The starting design was an 89-residue minibinder against general transcription and DNA repair factor IIH subunit TFB5 from an unclassified Rotaria. All structures and binding changes described here were predicted by a model, not measured.

Target sequence: MVNVVKGSLIKCDPAVKQYLVYLDETLAFGEKFILHNLDEQHLFVQTSAVPMIKEKLQEQIDKISYDSAQTK

Starting binder sequence: PSRKERIERLGKEYIKRFRELAERAREELGPEDLEEVESIVIYGEGAIEEVIEFAERGGEGSEEELDEAEANVTAIYLFIKRLEKLLNA

The two are predicted to dock like this:
Amino acid sequence: MVNVVKGSLIKCDPAVKQYLVYLDETLAFGEKFILHNLDEQHLFVQTSAVPMIKEKLQEQIDKISYDSAQTK
Amino acid sequence: PSRKERIERLGKEYIKRFRELAERAREELGPEDLEEVESIVIYGEGAIEEVIEFAERGGEGSEEELDEAEANVTAIYLFIKRLEKLLNA
């Protein structure tokens, strides 16, 4: 009998990954959602978290783009 | 070969490699690594199940289905790399 659980692979740049790690550490979604930190551009996460991740990233992208200068 | 055929070929190769490495990891690694190995096995087999289910569907698959299958094959590959690191480090 094999016990399997499904998750989702997220490809993201390092800055986005750092933000997602912050959300995970602060329990922004009420629970831990990062299952494995696979490499500098990939996280493996609970599939139920994917919609919330997408929503939160869109909010953050919109806020940063609107409030901040884009270039140095 | 078609995109689906390439995904299925890589998937088959990676599934075999993953299971070989998972078996070795359970036999060779100490208790400090076994919790991580079990998590890798549980989620890796989940990704494998998705790839097998994709392969069993007829036709080429939609763009979304191909993207999802490719993501699962990629996840298996990355789990393989993690297992190799644990076994060889």
């Amino acid at each position: 009998m094999v016990n399997v659980v499904k998750g989702s692979l997220i490809k993201c740049d390092p800055a986005v990954k750092q933000y997602l790690v912050y959300l995970d550490e602060t329990l922004a979604f009420g629970e831990k959602f990062i299952l494995h930190n696979l490499d500098e551009q990939h996280l493996f996460v609970q599939t139920s978290a994917v919609p919330m991740i997408k929503e939160k990233l869109q909010e953050q992208i919109d806020k940063i783009s609107y409030d901040s200068a884009q270039t140095k | 070969p078609s995109r689906k055929e390439r995904i299925e070929r890589l998937g088959k190769e990676y599934i075999k490699r993953f299971r070989e490495l998972a078996e070795r990891a359970r036999e060779e690694l100490g208790p400090e690594d076994l919790e991580e190995v079990e998590s890798i096995v549980i989620y890796g087999e989940g990704a494998i199940e998705e790839v097998i289910e994709f392969a069993e569907r007829g036709g080429e698959g939609s763009e979304e289905e191909l993207d999802e299958a490719e993501a699962n094959v990629t996840a298996i590959y990355l789990f393989i790399k993690r297992l190799e690191k644990l076994l060889n480090a």

The binder met the target with two helices. On helix 2, I42 formed a backbone hydrogen bond with target V5, Y43 lay between the target's N-terminal loop and its strands, and E49, E50 and E53 formed salt bridges with target K6. On helix 3, T74, A75, L78 and F79 covered a largely hydrophobic strand surface made of target L9, H36, L38, H42 and F44. All mutations were made in the binder, each candidate being built from and compared with the current lead, initially this design.

## Candidate 1: L78W

L78W put tryptophan in place of a helix 3 leucine that rested against target L38 and H42. Predicted affinity was far lower. The model could not place the binder reliably, perhaps because the indole was too large for the site.

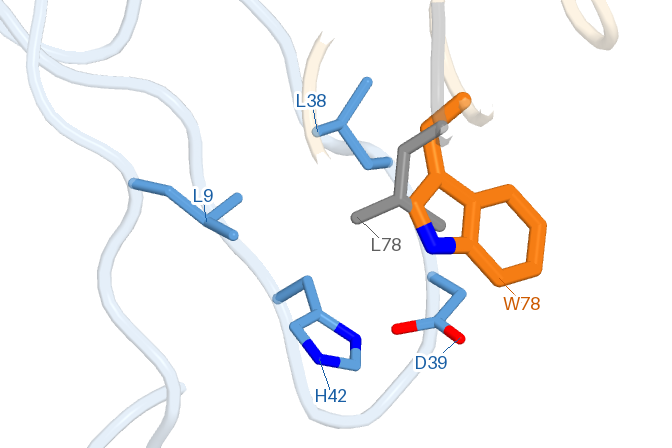
L78W is shown near target L9, L38, D39 and H42, with the old side chain gray, the new one orange and target residues blue. These views use one predicted model apiece and draw its polar contacts as dashes; the text follows the consensus of the predictions, so the two can differ.

## Candidate 2: E50P, L78F

E50P replaced a salt-bridge partner of target K6, and L78F changed the leucine beside target L38 and H42. The pair was predicted to bind much worse. No dependable complex emerged. Proline may have distorted helix 2, or the ring may have fitted poorly at 78.

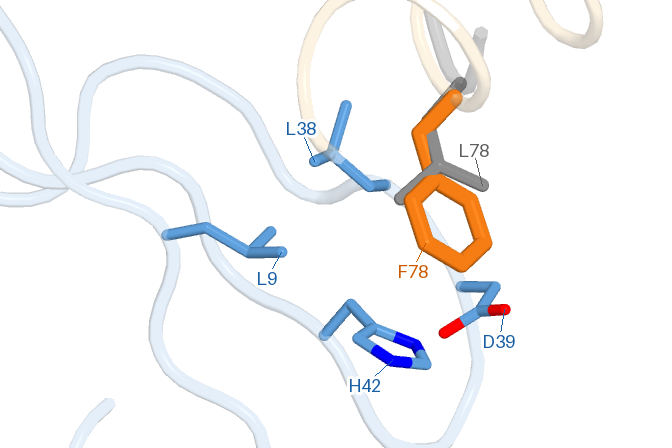
L78F is shown with target L9, L38, D39 and H42.

## Candidate 3: S39D, E53K, L78E, F79L

S39D altered a hydrogen-bond partner of target H36, and E53K reversed a charge facing target K6. L78E and F79L changed residues that together covered target H36, L38, H42 and F44. By the model, this candidate was far less likely to bind. Its placement was uncertain, and burying a charge at 78 was only one of several plausible causes.

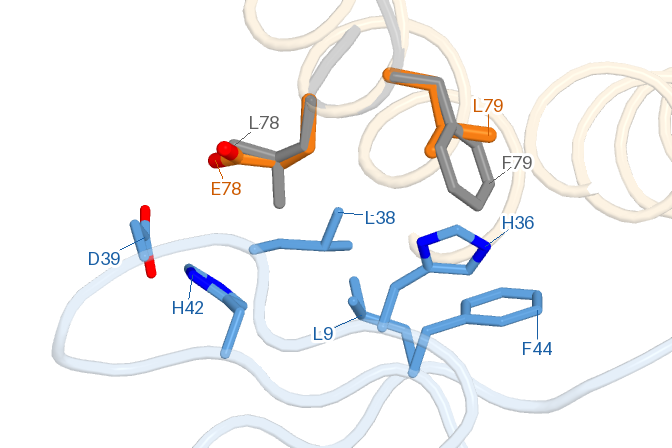
L78E and F79L are overlaid on the earlier design's pose, near target L9, H36, L38, H42 and F44.

## Candidate 4: I40N, F79Y

I40N changed a helix 2 residue that grazed target H36, while F79Y added a hydroxyl to the ring lying against target H36, L38 and F44. The result was expected to be a weaker binder. Y79 kept those neighbors and hydrogen-bonded to H36. Binder Y43 and R82 also reached H36, and R82 bonded to the backbone of target N37, although Y43 lost target K6. These contacts, mostly gains, did not explain the decline.

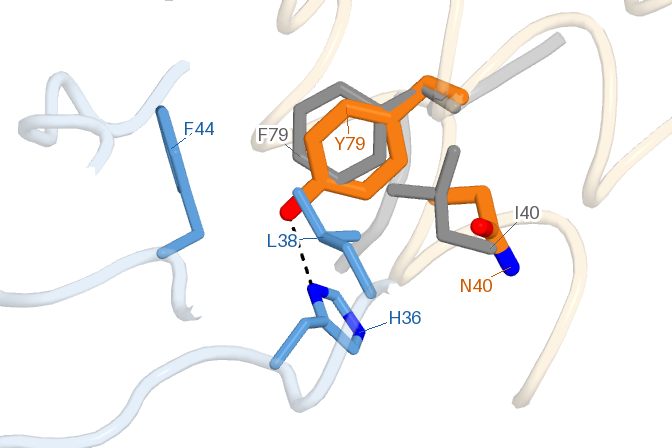
F79Y and I40N appear beside target H36, L38 and F44.

## Candidate 5: A75Y

A75Y enlarged a helix 3 alanine that sat against target F44. The mutation was predicted to be very harmful. No well-defined binding mode remained, suggesting that the helix approached the target too closely here to admit tyrosine.

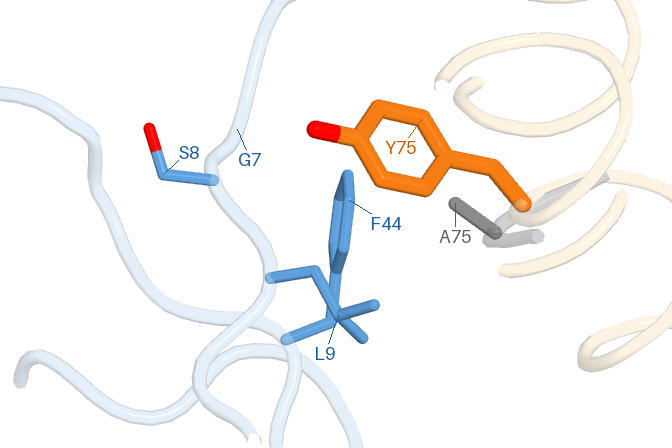
A75Y is shown with target G7, S8, L9 and F44.

## Candidate 6: I42A

I42A shortened the helix 2 residue that contacted target V4 and V5. Predicted affinity was higher, and this candidate became the current lead. A42 kept the backbone hydrogen bond to V5 and lay against target N3 and V5, while binder A75 gained contact with target L9. The smaller side chain may have let the binder settle more comfortably against the loop, and a bond between backbones needs no bulky side chain.

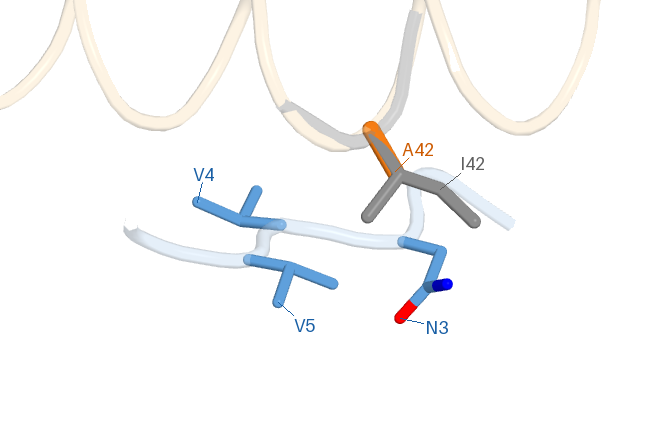
I42A appears alongside target N3, V4 and V5.

## Candidate 7: S39L, A42D, E45W, G46D

S39L removed the hydroxyl that bonded to target H36. A42D, E45W and G46D enlarged residues along the target loop from N3 to K6, which G46 only skimmed. Binding was predicted to be much worse. The model found no convincing arrangement, possibly because added bulk and charge crowded the loop, though no single mutation could be blamed.

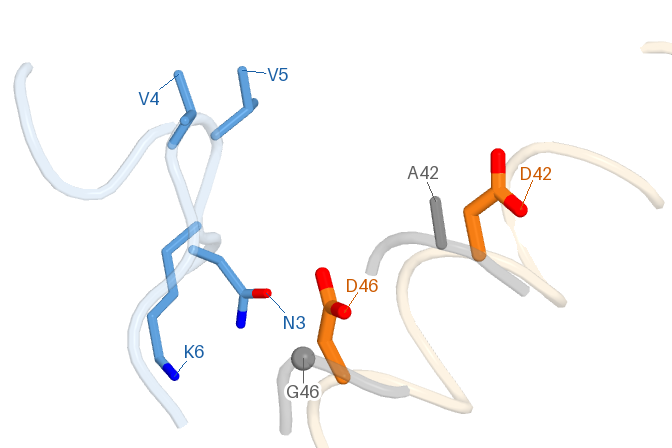
A42D and G46D are shown with target N3, V4, V5 and K6.

## Candidate 8: L78T, F79Q

L78T and F79Q made two helix 3 residues polar. In the current lead, L78 touched target L9, L38 and H42, and F79 touched target H36, L38 and F44. Predicted affinity fell sharply. The binder had no reliable position, consistent with a loss of hydrophobic cover over the strands.

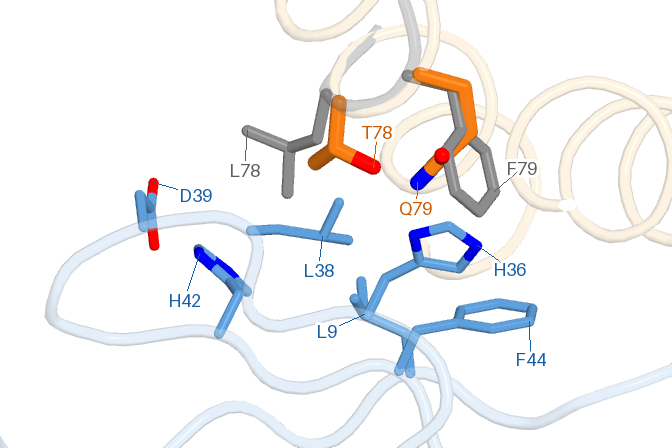
L78T and F79Q are superimposed on the earlier design's pose, beside target L9, H36, L38, H42 and F44.

## Candidate 9: E36D, I40Q, V41T, L78F

E36D and V41T changed helix 2 residues in marginal contact with target H36 and N3, respectively. I40Q replaced a residue now resting on H36, and L78F the leucine against target L9, L38 and H42. A far weaker binder was expected. The complex was unresolved. L78F, shared with candidate 2, was a reasonable suspect, but neither candidate isolated it.

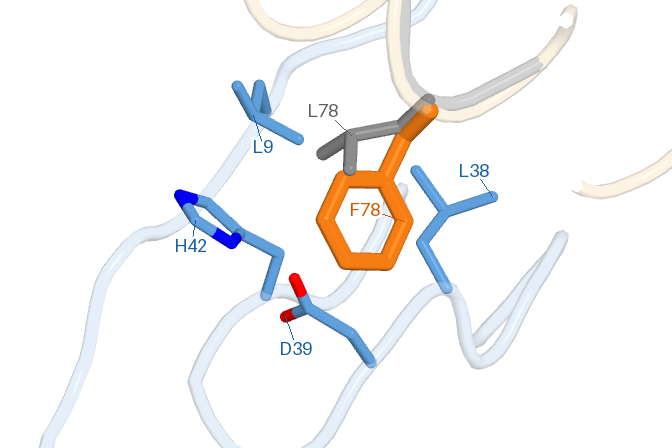
L78F is overlaid on the earlier design's pose, with target L9, L38, D39 and H42.

## Candidate 10: F79L

F79L alone replaced the ring spanning target H36, L38 and F44. The model made this candidate much less likely to bind. It gave no trustworthy placement, suggesting that, with the surrounding residues as they then stood, leucine could not cover enough of this patch.

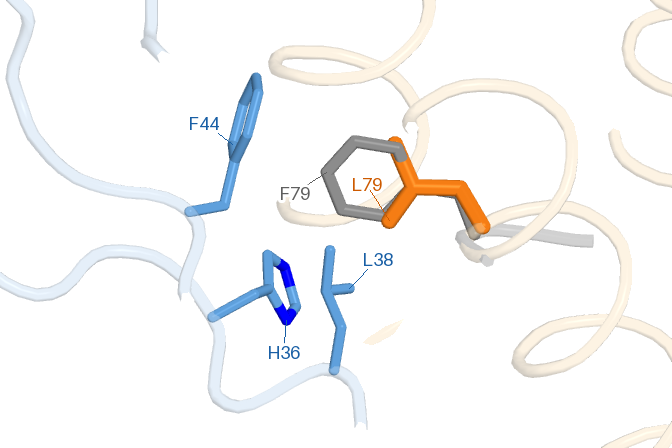
F79L is shown beside target H36, L38 and F44.

## Candidate 11: E45M, G46I

E45M replaced a glutamate lying against target V4, and G46I added a branched side chain where glycine had skimmed target V4, V5 and K6. Together they were predicted to be very harmful. M45 made no lasting contact, and I46 only brushed V4. Binder Y43 gained contacts with the loop, but A42 lost target N3 and its backbone bond to V5, and E49 no longer lay against K6. Bulk at 46 may have pushed the loop out of position.

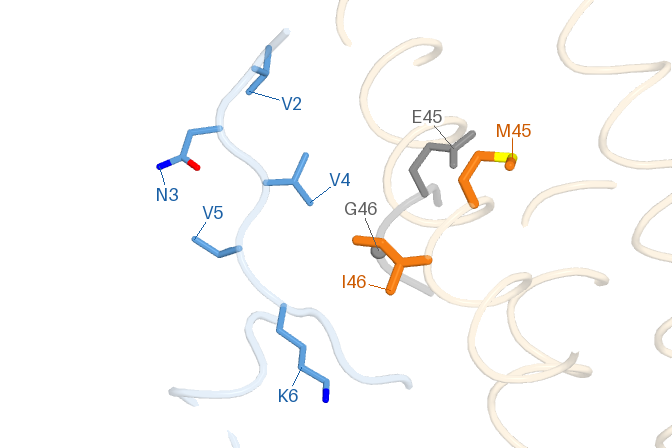
G46I and E45M appear with target residues V2 through K6.

## Candidate 12: E50D

E50D shortened an acidic helix 2 side chain that lay against target K6 and formed a salt bridge with it. The mutation was predicted to be harmless but brought no gain, so it was not kept. D50 preserved both interactions, implying that either acid could reach the lysine.

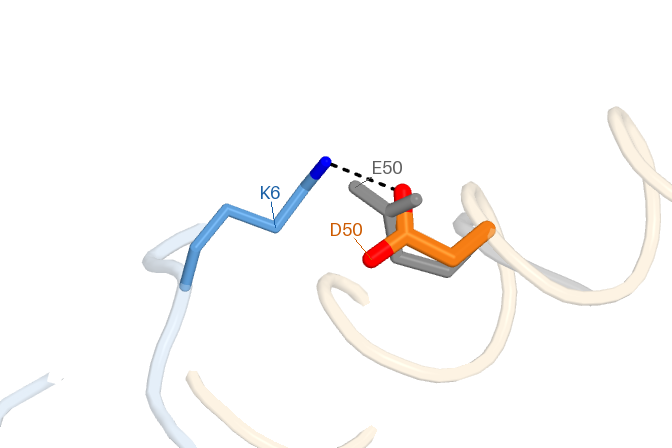
E50D is shown with target K6.

## Candidate 13: Y43I, E45V

Y43I replaced the tyrosine touching target V5, K6, L35 and F44, and E45V the glutamate beside target V4. This candidate was predicted to bind far worse. No clear binding mode was available to explain why, although two β-branched residues may have destabilized helix 2.

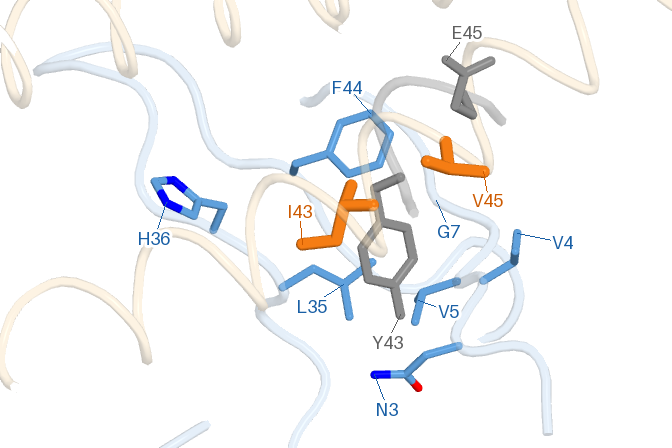
Y43I and E45V appear near target V4, V5, L35, H36 and F44.

## Candidate 14: Y43A, G46A, T74I, L78Y

Y43A removed the ring contacting target V5, K6, L35 and F44, and G46A added a methyl near the target loop. T74I and L78Y changed two neighbors of target L9, the second also touching target L38 and H42. Predicted affinity was much lower. The binder's position was indeterminate. An aromatic residue at 78 was again a possible cause, but the four effects could not be separated.

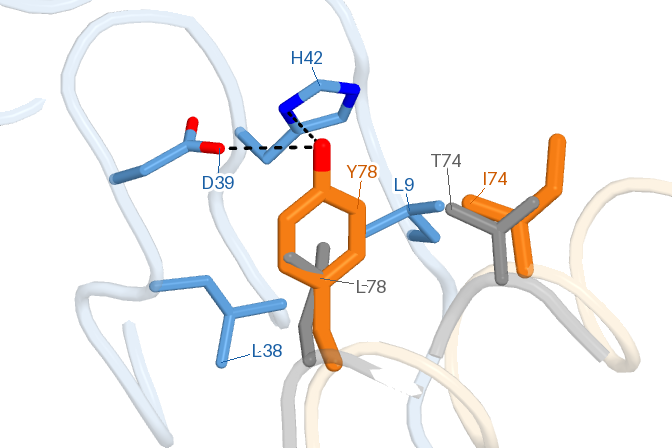
L78Y and T74I are shown with target L9, L38, D39 and H42.

## Candidate 15: I40V, A71G

I40V trimmed the side chain against target H36, and A71G removed a helix 3 methyl that grazed target L9. The candidate was expected to be a much weaker binder. Both positions kept their contacts. Elsewhere, binder Y43 shifted from target K6 toward L35 and H36, binder S39 lost its hydrogen bond to H36, and binder A75 lost L9. Glycine may have loosened helix 3, since the local contacts offered no explanation.

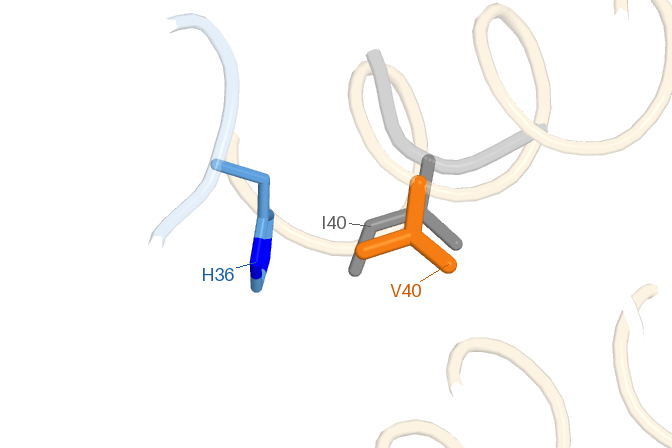
I40V is shown next to target H36.

## Candidate 16: Y43S, A71S

Y43S put a small polar residue in place of the ring against target V5, K6, L35 and F44, and A71S added a hydroxyl near target L9. The pair was predicted to be helpful, and both mutations entered the current lead. S43 hydrogen-bonded to target H36 and touched H36 and F44, while S71 stayed peripheral. Binder R82 gained a bond to the backbone of target N37. Binder S39 lost its bond to H36, and E45 and E49 no longer rested against target V4 and K6. Serine 43 appeared to take over as the histidine's polar partner.

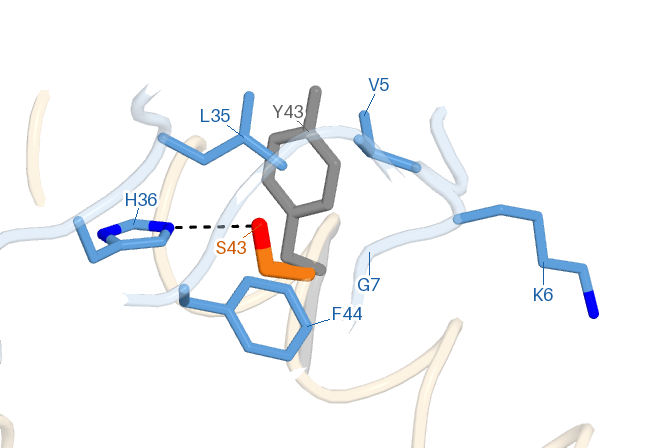
Y43S appears among target V5, K6, G7, L35, H36 and F44.

## Candidate 17: S43Y

S43Y restored tyrosine in place of the serine contacting target H36 and F44, leaving S71 intact. Predicted affinity was lower, so serine was retained. Y43 returned to target V5, K6, L35 and F44, binder S39 bonded to H36 again, and binder E49 and E50 lay against K6. This single reversal showed that the model preferred serine at 43, plausibly for its small size and hydrogen bond, even though tyrosine touched more of the target.

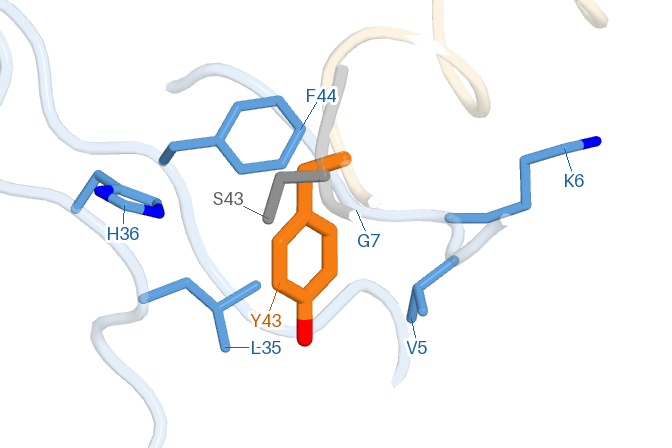
S43Y is shown with target V5, K6, G7, L35, H36 and F44.

## Candidate 18: P1S, A47L, E50D, F79L

P1S, at the N-terminus, and A47L, on helix 2, changed residues without persistent target contacts. E50D shortened a partner of target K6, and F79L replaced the ring against target H36, L38 and F44. The candidate was predicted to bind better, and all four mutations were carried forward.

S1 stayed out of the interface, D50 kept the salt bridge, and binder A42 gained target V4. L79 retained only H36, but L47 now reached F44. Leucine 47 may therefore have supplied cover that F79L had removed in candidate 10. That compensation was not isolated, however, and the background now also contained S43 and S71.

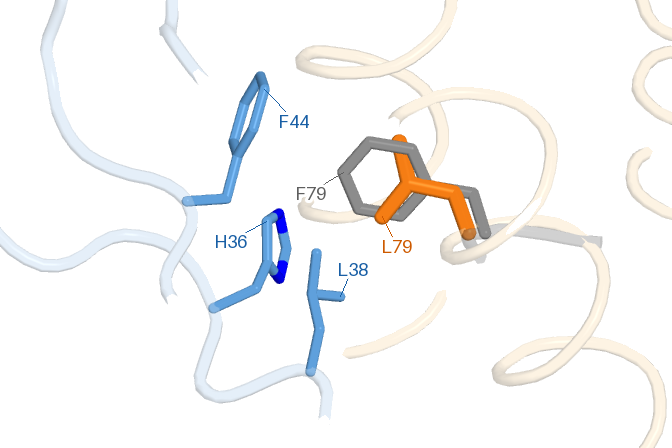
F79L appears with target H36, L38 and F44.

## Candidate 19: I40V

I40V removed one carbon from the side chain resting on target H36. Predicted affinity was essentially unchanged, and the current lead kept isoleucine. V40 maintained the contact. This tolerance pointed toward A71G as the likelier problem in candidate 15, although the backgrounds differed.

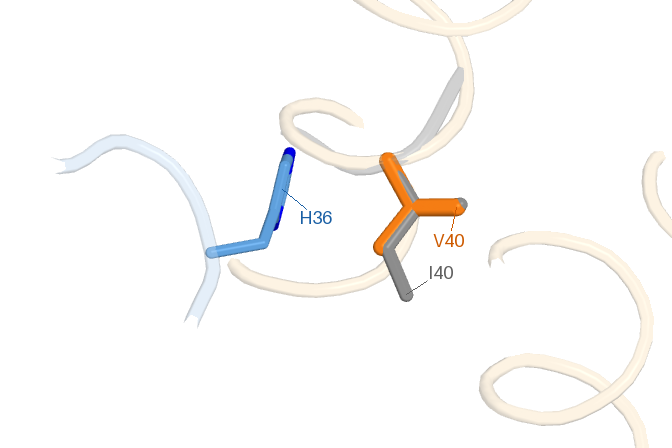
I40V is shown beside target H36.

## The final design

Candidate 18 was the best overall, combining P1S, I42A, Y43S, A47L, E50D, A71S and F79L. It was predicted to bind far better than the starting design, and its interface was modelled with confidence.

Final binder sequence: SSRKERIERLGKEYIKRFRELAERAREELGPEDLEEVESIVASGEGLIEDVIEFAERGGEGSEEELDEAESNVTAIYLLIKRLEKLLNA

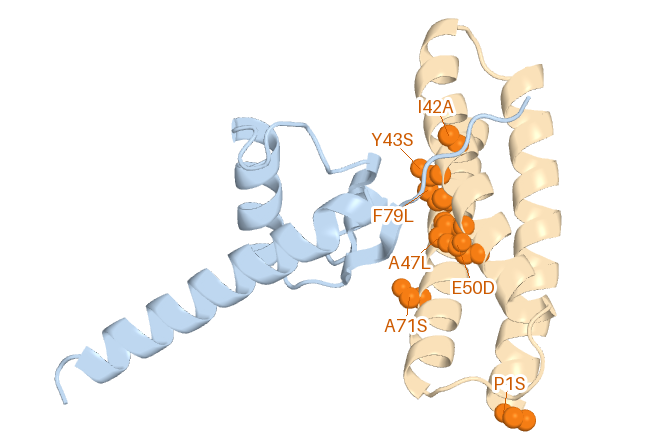
The whole final complex is shown with the target pale blue, the binder pale orange and the side chains that differ from the start as orange spheres.

## What the predictions favored

Along the target's N-terminal loop, the predictions favored a small binder residue at 42, with alanine contacting target N3, V4 and V5 and bonding to the V5 backbone. Glycine at 46 and glutamate at 45, which finally touched target V2, were the safer choices: every candidate changing them had much lower predicted affinity, though none changed either alone. Acidic residues at 49 and 50 paired with target K6, and either aspartate or glutamate served at 50.

On the strands, the predictions favored serine over tyrosine at binder position 43, hydrogen-bonded to target H36 and surrounded by aliphatic side chains. Isoleucine or valine at 40 and leucine at 79 met H36, and leucine at 47 met target F44. Binder T74 and A75 covered target L9, with A75 also touching F44, and L78 fitted among target L9, L38 and H42.

The predictions argued against bulky aromatics at binder positions 75 and 78. Less directly, from combined mutations, they also disfavored polar residues at 78 and new proline or glycine within the helices. Position 79 depended on its setting: replacing phenylalanine with leucine was favored only in a design where other residues, including L47, covered target F44.